Mutating an antibody Fv against the growth inhibitor PemK

The target is the growth inhibitor PemK from Arcobacteraceae.

Target sequence: MNILQYNIYTFNSENSEEMIYAVVLSPNEMNEVLKTVIVAPLCNQCDITPTTFLIDDITRVRLDQITTIEKINVDNYIAKINDSQIQKIKNTLDEMLIK

Starting Fv, with VH and VL each numbered sequentially: VH: EVQLVESGGGLIQPGGSLRLSCVVSGFTDGIYRMSWIRQAPGKGLEWVSVIYLMGFKNYADSVKGRFTISRDSSQNTLYLQMNSLRAEDTAVYYCARPHEDQPAWGQGTLVTVSS VL: DIQMTQSPSPLSASVGDRVTITCQASQDIKDYLNWYQQKPGKAPKLLIHDASNLQAGVPSRFSGSGSGTDFTFTISSLQPEDIATYYCQQNYSLLRTFGGGTKVEIK

Here is the predicted structure of the unmutated complex.
């Protein structure tokens, strides 16, 4: 049980040659008990849209690509996002999904 | 409080190899965009290399093919592997997080390449 | 890569003087330019980002302006503690480059 909300991990992909980099969005209470986690994938130098935002010069979070990944596919911990970035995620999800 | 501590500098002969380390602490957000910057004695600053969150790397032309930047996120450590060292690589090497919001630099580690 | 040319280098001025340092980029870098201060024996300190934005805690006597290829850094009233070398640095391309530096000394 090492998968934490707002941490970035790599995940193995069955149908891709690339590792998936993704930030975990699901709360830790779900992460502890379910076989899956809810994530938003990252991309380098991808298109700017209202649902992507920059976390460094070239790395973006794709909030329009939220998906579910099985916990057995987690590979490595990479980083966690900061409070400002967490707030941007929350605001974007509110506009996309709640409002 | 963010702290960066470089180590691994020293005296080495031309053609030799050296590995620099930078241990990062006090970040709430981990180590993503990190850089090595060097300063030869009495000279200006020179950007050496950068690594981004998803592992994309870039190098100054003067070190391309000889230096490799890497990181170990589990240990919050940035590395610079320096091979085929030349006299002109003699410098203080800084690790840096040159972000607008929370910029941080280490104190530097001296690399001297001399016969 | 993008070459950064600073002038003057060096610069001598009296306490209270207005000090101006210029930086010229070899191509359009929009406003992606930073200014650093380095005191002897110390690591550089970021003063100004994106041409004109002061870092938190930086005294208001420091300012920056410009866009495109021509940039200016100003100390409105030089203080003794401002003795340092100042560097511009472009943050437009992934291969970031510094100017040659301007050493500021008191007459």
């Amino acid at each position: 049980m090492n998968i934490l909300q707002y941490n970035i991990y790599t995940f193995n992909s069955e149908n891709s040659e690339e590792m998936i980099y993704a930030v975990v969005l699901s709360p830790n209470e779900m992460n502890e008990v379910l076989k899956t986690v809810i994530v938003a994938p990252l991309c380098n130098q991808c298109d700017i849209t209202p649902t992507t935002f920059l976390i460094d010069d070239i790395t973006r979070v794709r909030l329009d690509q939220i998906t579910t990944i099985e916990k057995i596919n987690v590979d490595n911990y990479i980083a966690k996002i900061n409070d400002s970035q967490i707030q941007k995620i929350k605001n974007t999800l509110d506009e996309m999904l709640i409002k | 409080e963010v702290q960066l501590v470089e180590s691994g500098g020293g005296l080495i002969q031309p053609g030799g190899s050296l590995r620099l380390s930078c241990v990062v602490s006090g970040f709430t957000d981990g180590i993503y965009r990190m850089s090595w910057i060097r300063q030869a004695p009495g000279k200006g600053l020179e950007w050496v290399s950068v690594i981004y969150l998803m592992g994309f790397k870039n190098y100054a032309d003067s070190v391309k093919g000889r230096f490799t930047i890497s990181r170990d996120s589990s240990q919050n450590t940035l590395y610079l592997q320096m091979n085929s060292l030349r006299a002109e690589d003699t410098a203080v090497y800084y690790c840096a997080r040159p972000h607008e919001d929370q910029p941080a630099w280490g104190q530097g580690t001296l690399v001297t390449v001399s016969s | 890569d993008i070459q950064m040319t600073q002038s003057p280098s060096p610069l001598s001025a009296s306490v209270g003087d207005r000090v101006t340092i210029t930086c010229q980029a070899s191509q359009d870098i929009k406003d992606y330019l930073n200014w650093y201060q380095q005191k002897p024996g110390k690591a550089p300190k970021l003063l100004i980002h994106d041409a004109s934005n002061l870092q938190a805690g930086v005294p208001s006597r420091f300012s920056g302006s410009g866009s495109g290829t021509d940039f200016t850094f100003t100390i409105s009233s030089l203080q003794p503690e401002d003795i340092a070398t100042y560097y511009c640095q472009q943050n437009y391309s992934l291969l970031r480059t510094f100017g040659g530096g301007t050493k500021v000394e008191i007459k």

All structures and binding outcomes here come from computation, and none has been measured.

1. The first trial changes VH Y to E at position 52, and predicted binding is weaker. In the starting design, this CDR-H2 tyrosine lies against target D57 and I58. With glutamate, the model finds no reliable binding arrangement. Losing a broad ring and placing a negative charge near the target's aspartates could both contribute. The starting design stays.

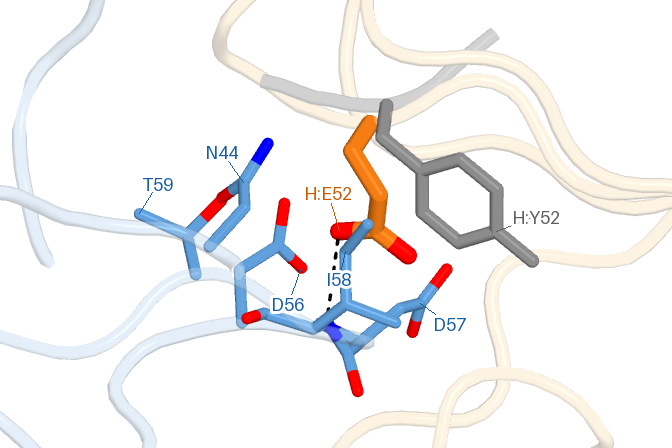
VH Y to E at position 52, with the old side chain in gray, the new one in orange, and target N44, D56, D57, I58 and T59 in blue. Dashes in these pictures mark polar contacts in a single prediction; some don't hold up in repeat predictions, and the text doesn't count them.

2. Mutating VH R to Q at position 33, in CDR-H1, makes predicted binding much stronger. The arginine forms a salt bridge with target D57. Glutamine instead hydrogen bonds to both the side chain and backbone of D57 and also rests against target D56. VH Y52 gains contact with D56, while VH S73 leaves target I78. Since VL R96 already supplies a positive partner for D57, a shorter, neutral amide probably fits here better than a second arginine. This becomes the best design so far.

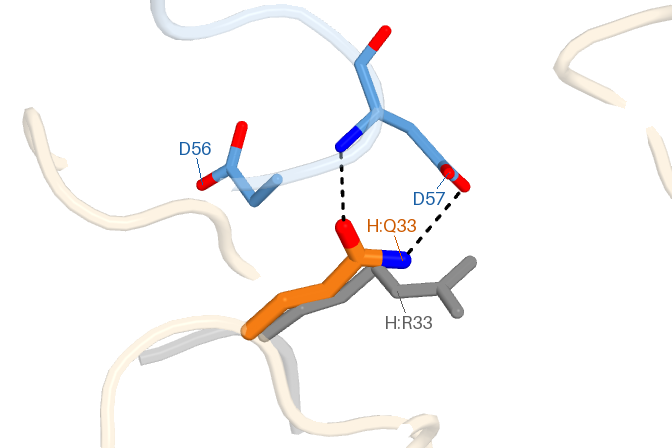
VH R to Q at position 33, beside target D56 and D57.

3. This trial combines VH T to D at position 28, G to M at 30 and Y to F at 52 with VL L to I at 94. Predicted affinity is lower. VH M30 only grazes the target, where glycine made a backbone hydrogen bond with target K80, and VH D28 loses a faint contact with K80. VH F52 keeps target D56 and I58 but drops D57, while VL I94 still meets I58. The cost cannot be assigned to one mutation, and none is kept.

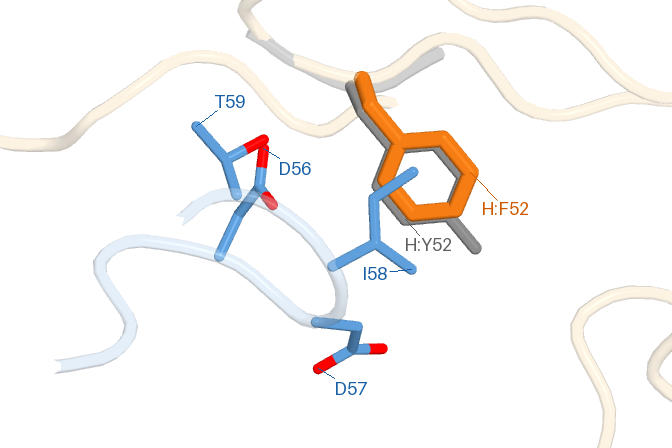
VH Y to F at position 52, with target D56, D57, I58 and T59.

4. Four VH mutations come together: D to G at position 29, I to M at 31, F to V at 56 and E to R at 100. They are predicted to weaken binding greatly. VH D29 had rested on target N82 and VH F56 on target I58, while the other two barely reached the target. The variant has no dependable modelled pose, so the cause is unresolved, and the set is dropped.

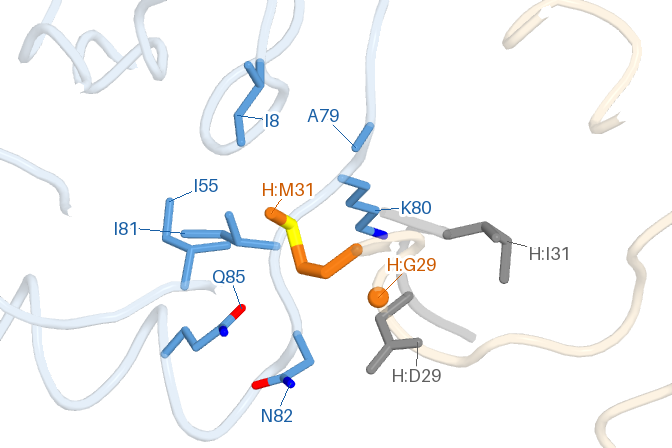
VH D to G at position 29 and I to M at 31, near target A79, K80, I81 and N82.

5. With VH D to E at position 29, I to R at 31, Y to V at 52 and L to F at 53, predicted binding is much weaker. No convincing complex emerges. VH Y52 had covered target D56 through I58, and VH L53 had nestled against target I8, T59 and I78. Altering both may disrupt the fit of CDR-H2, although the CDR-H1 mutations could also matter. All four are discarded.

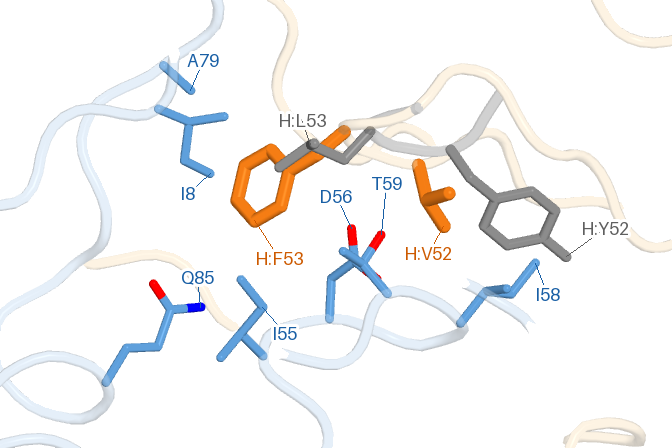
VH L to F at position 53 and Y to V at 52, near target I8, I55, D56, I58 and T59.

6. Changing VH D to F at position 29, G to P at 30 and L to I at 53, plus VL R to G at 96, lowers predicted affinity. VL G96 cannot make the salt bridge to target D57. VH F29 loses target N82, and VH P30 leans on target K80 without glycine's hydrogen bond. VH I53 keeps target I8 but exchanges T59 and I78 for I55. New contacts from VH S73 to target Y77 and I78 apparently do not compensate, so the trial 2 design stays.

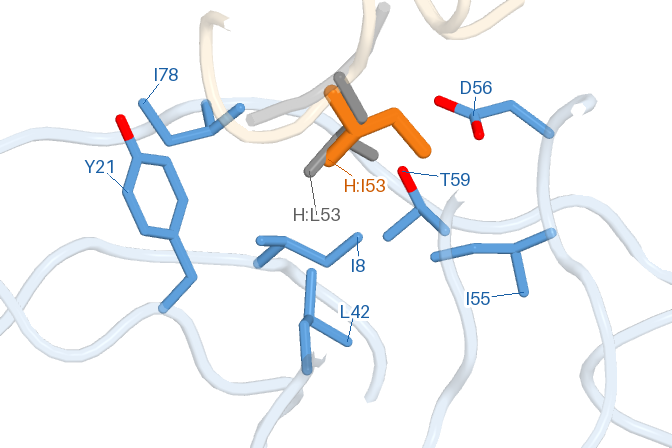
VH L to I at position 53, among target I8, I55, D56, T59 and I78.

7. VH Y to N at position 32 leaves predicted binding about the same. The tyrosine contacts target A79 and hydrogen bonds to target Q85, whereas the smaller asparagine only brushes A79. Meanwhile, VH S73 gains a hydrogen bond to the backbone of target I78. Either that offsets the loss or the tyrosine's contacts are worth little. The mutation is not adopted.

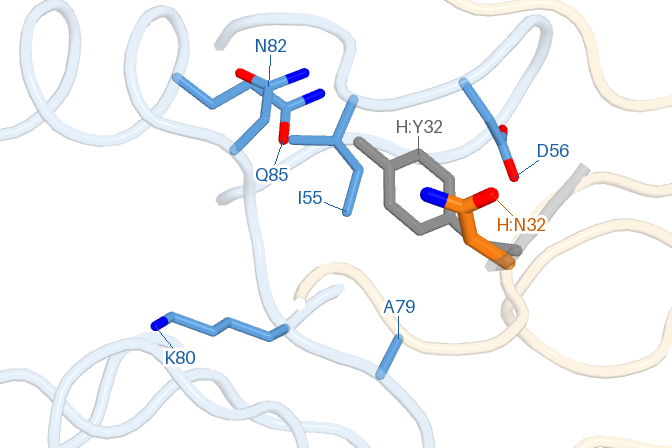
VH Y to N at position 32, near target A79, K80, N82 and Q85.

8. Next comes VH Y to G at position 52, and predicted affinity is far lower. Of the tyrosine's contacts with target D56, D57 and I58, only a trace of the last remains. The Fv shifts, picking up contacts elsewhere but breaking hydrogen bonds from VH Y32, L53 and M54 to target Q85, D56 and Y21, respectively. This suggests that the ring helps seat the surrounding loops. Tyrosine stays.

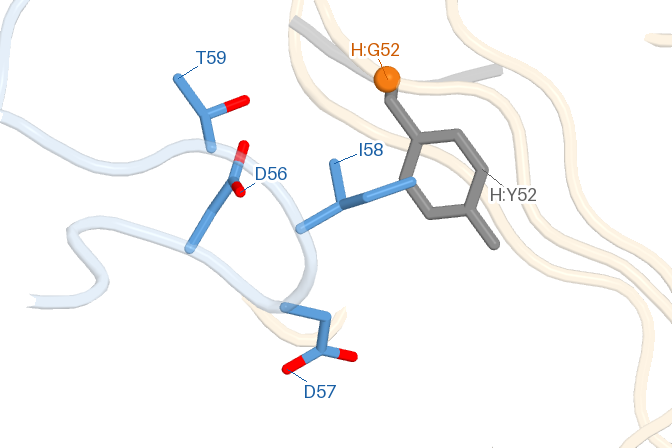
VH Y to G at position 52, facing target D56, D57, I58 and T59.

9. After VH Y to F at position 32, predicted affinity is essentially unchanged. Phenylalanine lacks the hydroxyl that bonded to target Q85, and it also loses steady contact with target A79. Together with trial 7, this implies that neither interaction contributes much in this design. The best design so far remains that of trial 2.

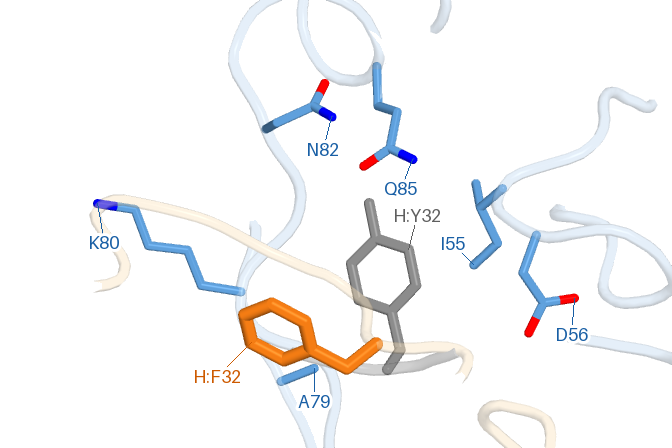
VH Y to F at position 32, near target A79, K80, N82 and Q85.

10. Mutating VH L to K at position 53 is predicted to weaken binding sharply. Leucine sits against target I8, T59 and I78, with its backbone hydrogen bonded to target D56. The lysine variant cannot be placed on the target with confidence. A likely reason is the cost of burying a charged group in a largely nonpolar site. Leucine is retained.

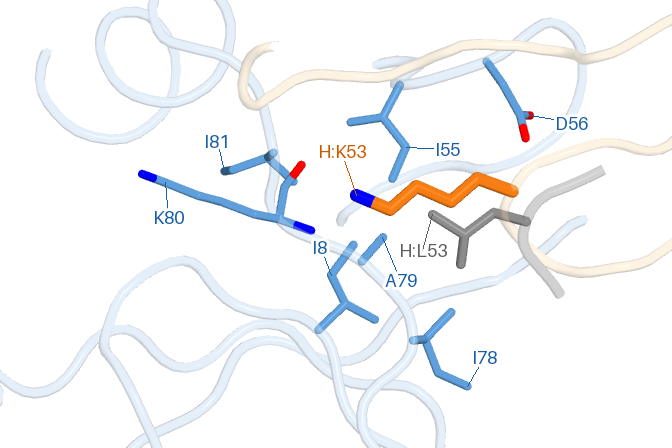
VH L to K at position 53, overlaid on the earlier design's pose, with target I8, I55, D56 and I78.

11. This trial pairs VH Q to N at position 33 with M to V at 54, and predicted binding is far weaker. No trustworthy pose results. Asparagine may be too short to reproduce glutamine's hydrogen bonds to target D57. Likewise, short, branched valine may not span target Y21, L42, C43, N44 and T59 as flexible methionine does. Either could be responsible, and both are dropped.

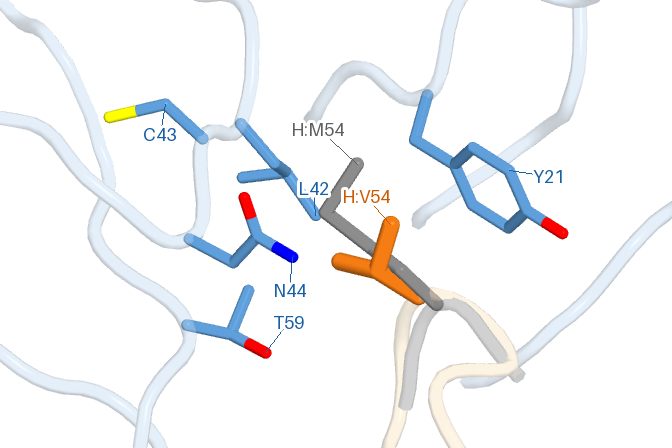
VH M to V at position 54, with target Y21, L42, C43, N44 and T59.

12. Predicted affinity falls steeply with VH Y to S at position 32 and L to H at 53. The model settles on no clear complex. Position 32 has tolerated two other substitutions, so suspicion falls on the polar histidine replacing leucine beside target I8 and I78, though serine is not tested alone. Neither is kept.

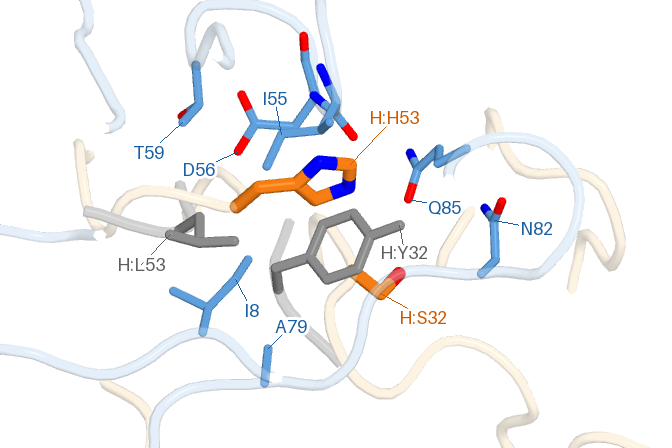
VH L to H at position 53 and Y to S at 32, overlaid on the earlier design's pose, with target I8, T59, A79 and Q85.

13. VH Y to Q at position 52 and VL L to N at 94 together make predicted binding much weaker. Both original residues lie against target I58, and the variant's placement is too uncertain to show new contacts. Loss of the VH ring is a plausible cause given trials 1 and 8, but this pair does not isolate it. The trial 2 design carries on.

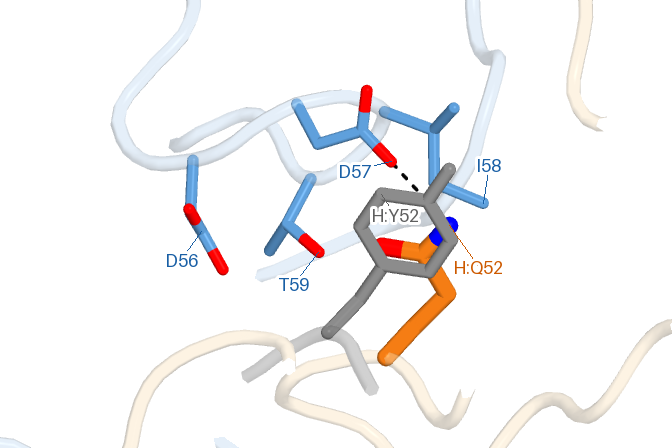
VH Y to Q at position 52, with target D56, D57, I58 and T59.

14. The mutations are VH F to N at position 56 and H to F at 99, with VL D to N at 31 and N to R at 91. Predicted binding is stronger. VH N56 keeps the contact with target I58, and its amide adds a hydrogen bond to target N44. In CDR-H3, F99 rests on target D56, where histidine only grazed target N82. Neither VL position has steady target contact before or after. The new VH contacts may explain the gain, but the credit belongs to the set. All four enter the best design so far.

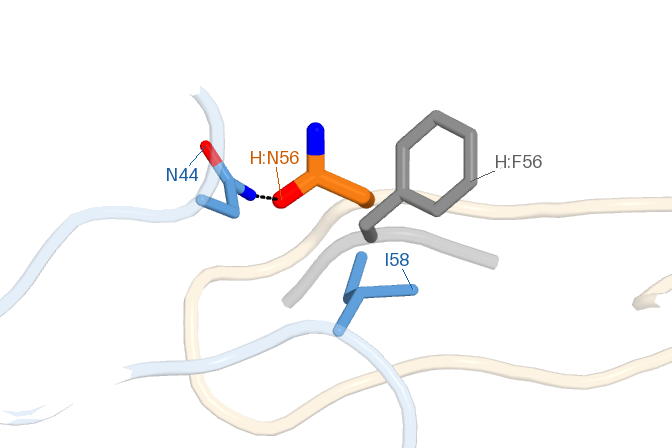
VH F to N at position 56, beside target N44 and I58.

15. VH D to T at position 29 with L to F at 53 is predicted to weaken binding. The larger VH F53 keeps leucine's contacts and adds target Y21, L42 and I55. However, VH T29 loses target N82, and VH Y32 loses target A79 and Q85. The ring may crowd the site, or the threonine may carry the cost. Touching more residues is evidently no guarantee of a better prediction, and the trial 14 design stays.

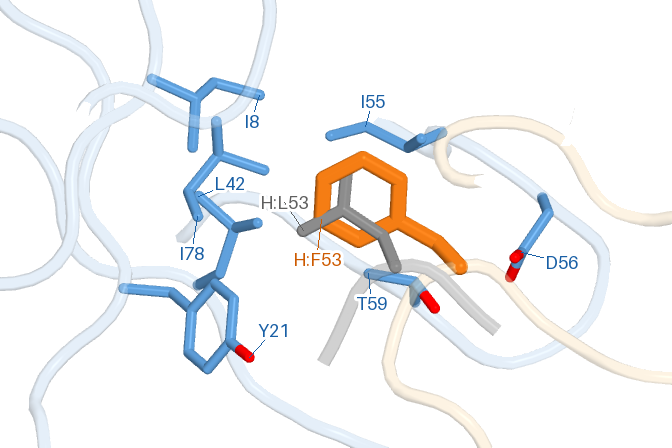
VH L to F at position 53, among target I8, Y21, L42, I55, T59 and I78.

16. With VH D to V at position 29, Y to H at 52 and L to I at 53, plus VL R to Y at 96, predicted affinity is much lower. VL Y96 replaces the salt bridge to target D57 with a hydrogen bond, and VH H52 loses D57. VH I53 leaves target I8 and I78 for I55 and D56. VH V29, Y32 and F99 lose their contacts, although VH T28 and I31 gain some around target A79. Poorer engagement of D57 and the nonpolar site may both contribute. The set is discarded.

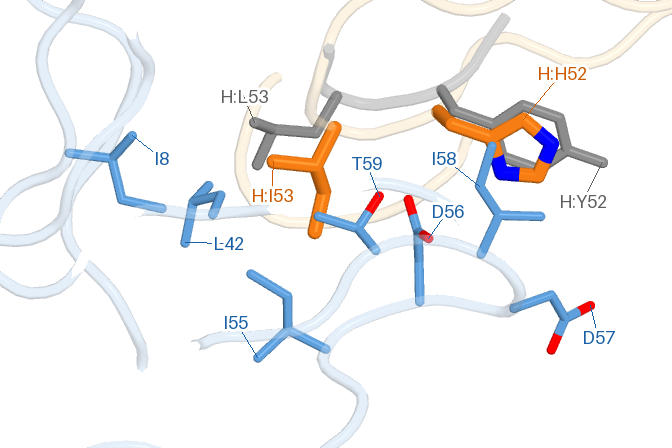
VH L to I at position 53 and Y to H at 52, with target I8, I55, D56, D57 and I58.

17. Changing VH I to D at position 31 and VL L to N at 94 is predicted to strengthen binding. VH I31 barely reached target A79, whereas D31 forms a backbone-to-backbone hydrogen bond with target I78, and VH D29 gains a backbone hydrogen bond to target Y77. CDR-H1 may therefore sit better along this target strand. VL N94 only skims target I58, and contacts from VH Y32, L53 and F99 to target Q85, T59 and D56, respectively, disappear. Neither mutation is isolated, but the tolerance of VL N94 here points to VH Q52 as the problem in trial 13. Both join the best design so far.

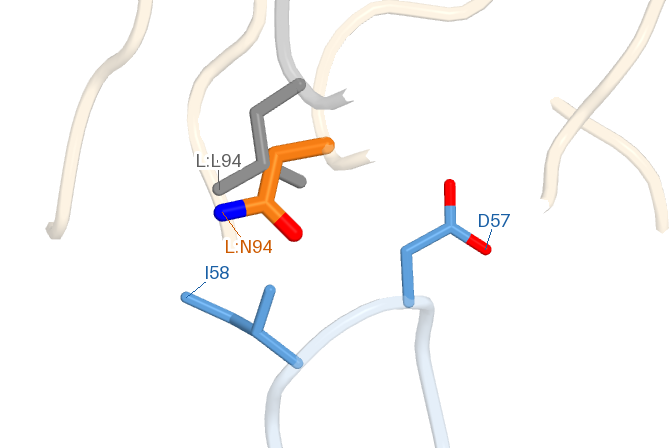
VL L to N at position 94, near target D57 and I58.

18. This trial takes VH G to F at position 30, D to N at 31 and Y to H at 32, with VL N to W at 94. Predicted binding is weaker. VH N31 still hydrogen bonds to target I78, and VH H32 preserves tyrosine's contacts with target A79 and the K80 backbone. Neither VH F30 nor VL W94 finds a steady partner, and VH D29 loses its bond to target Y77. Replacing flexible glycine may disturb CDR-H1, though the four effects cannot be separated. None is kept.

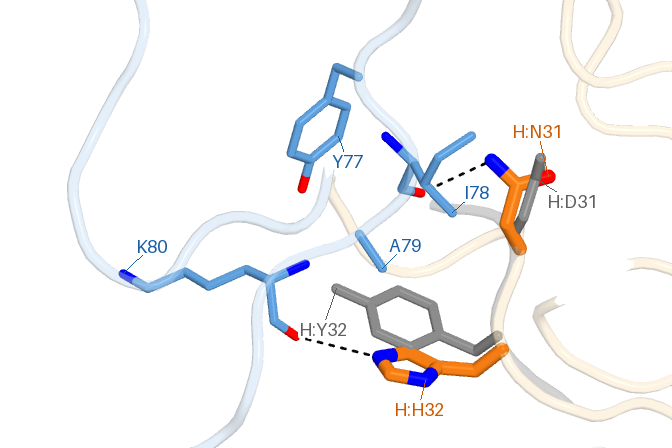
VH Y to H at position 32 and D to N at 31, along target Y77, I78, A79 and K80.

The best design overall comes from trial 17. It carries VH D31, Q33, N56 and F99 and VL N31, R91 and N94. Its modelled interface is confident, and its predicted binding is much stronger than that of the starting design.

Final sequence: VH: EVQLVESGGGLIQPGGSLRLSCVVSGFTDGDYQMSWIRQAPGKGLEWVSVIYLMGNKNYADSVKGRFTISRDSSQNTLYLQMNSLRAEDTAVYYCARPFEDQPAWGQGTLVTVSS VL: DIQMTQSPSPLSASVGDRVTITCQASQDIKNYLNWYQQKPGKAPKLLIHDASNLQAGVPSRFSGSGSGTDFTFTISSLQPEDIATYYCQQRYSNLRTFGGGTKVEIK

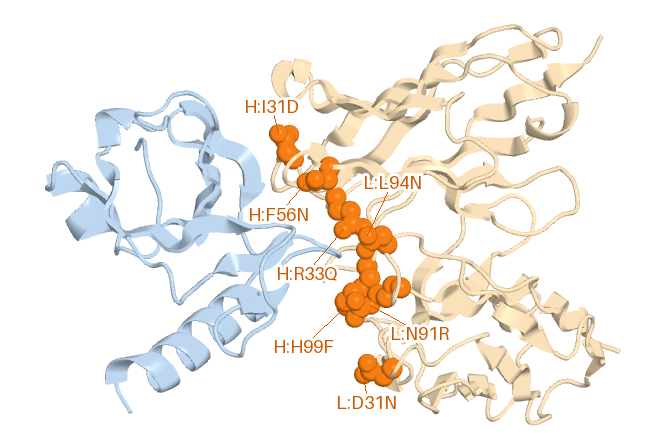
The final complex, with the target in pale blue, the Fv in pale orange and the side chains that differ from the start as orange spheres.

The predictions favor a binder that grips the target's D56–I58 loop with complementary side chains: a neutral amide at VH Q33 to hydrogen bond with D57, a positive partner at VL R96, and a broad ring at VH Y52. The evidence is most direct for Q33 and Y52, since VL R96 changes only alongside other mutations. Next to them, the models favor nonpolar VH L53 against target I8 and I78, and long, flexible VH M54 across target Y21, L42 through N44, and T59.

At the edges, the favored design has a small amide at VH 56 reaching target N44, and a CDR-H1 that keeps G30 and makes backbone hydrogen bonds from D29 and D31 to target Y77 and I78. These features rest on combined mutations and are less certain. VH 32 and VL 94 appear more forgiving. The predictions argue against removing the ring at VH 52, putting a charged or polar group at VH 53, shortening VH 33 and 54 together, or adding bulk merely to touch more of the target.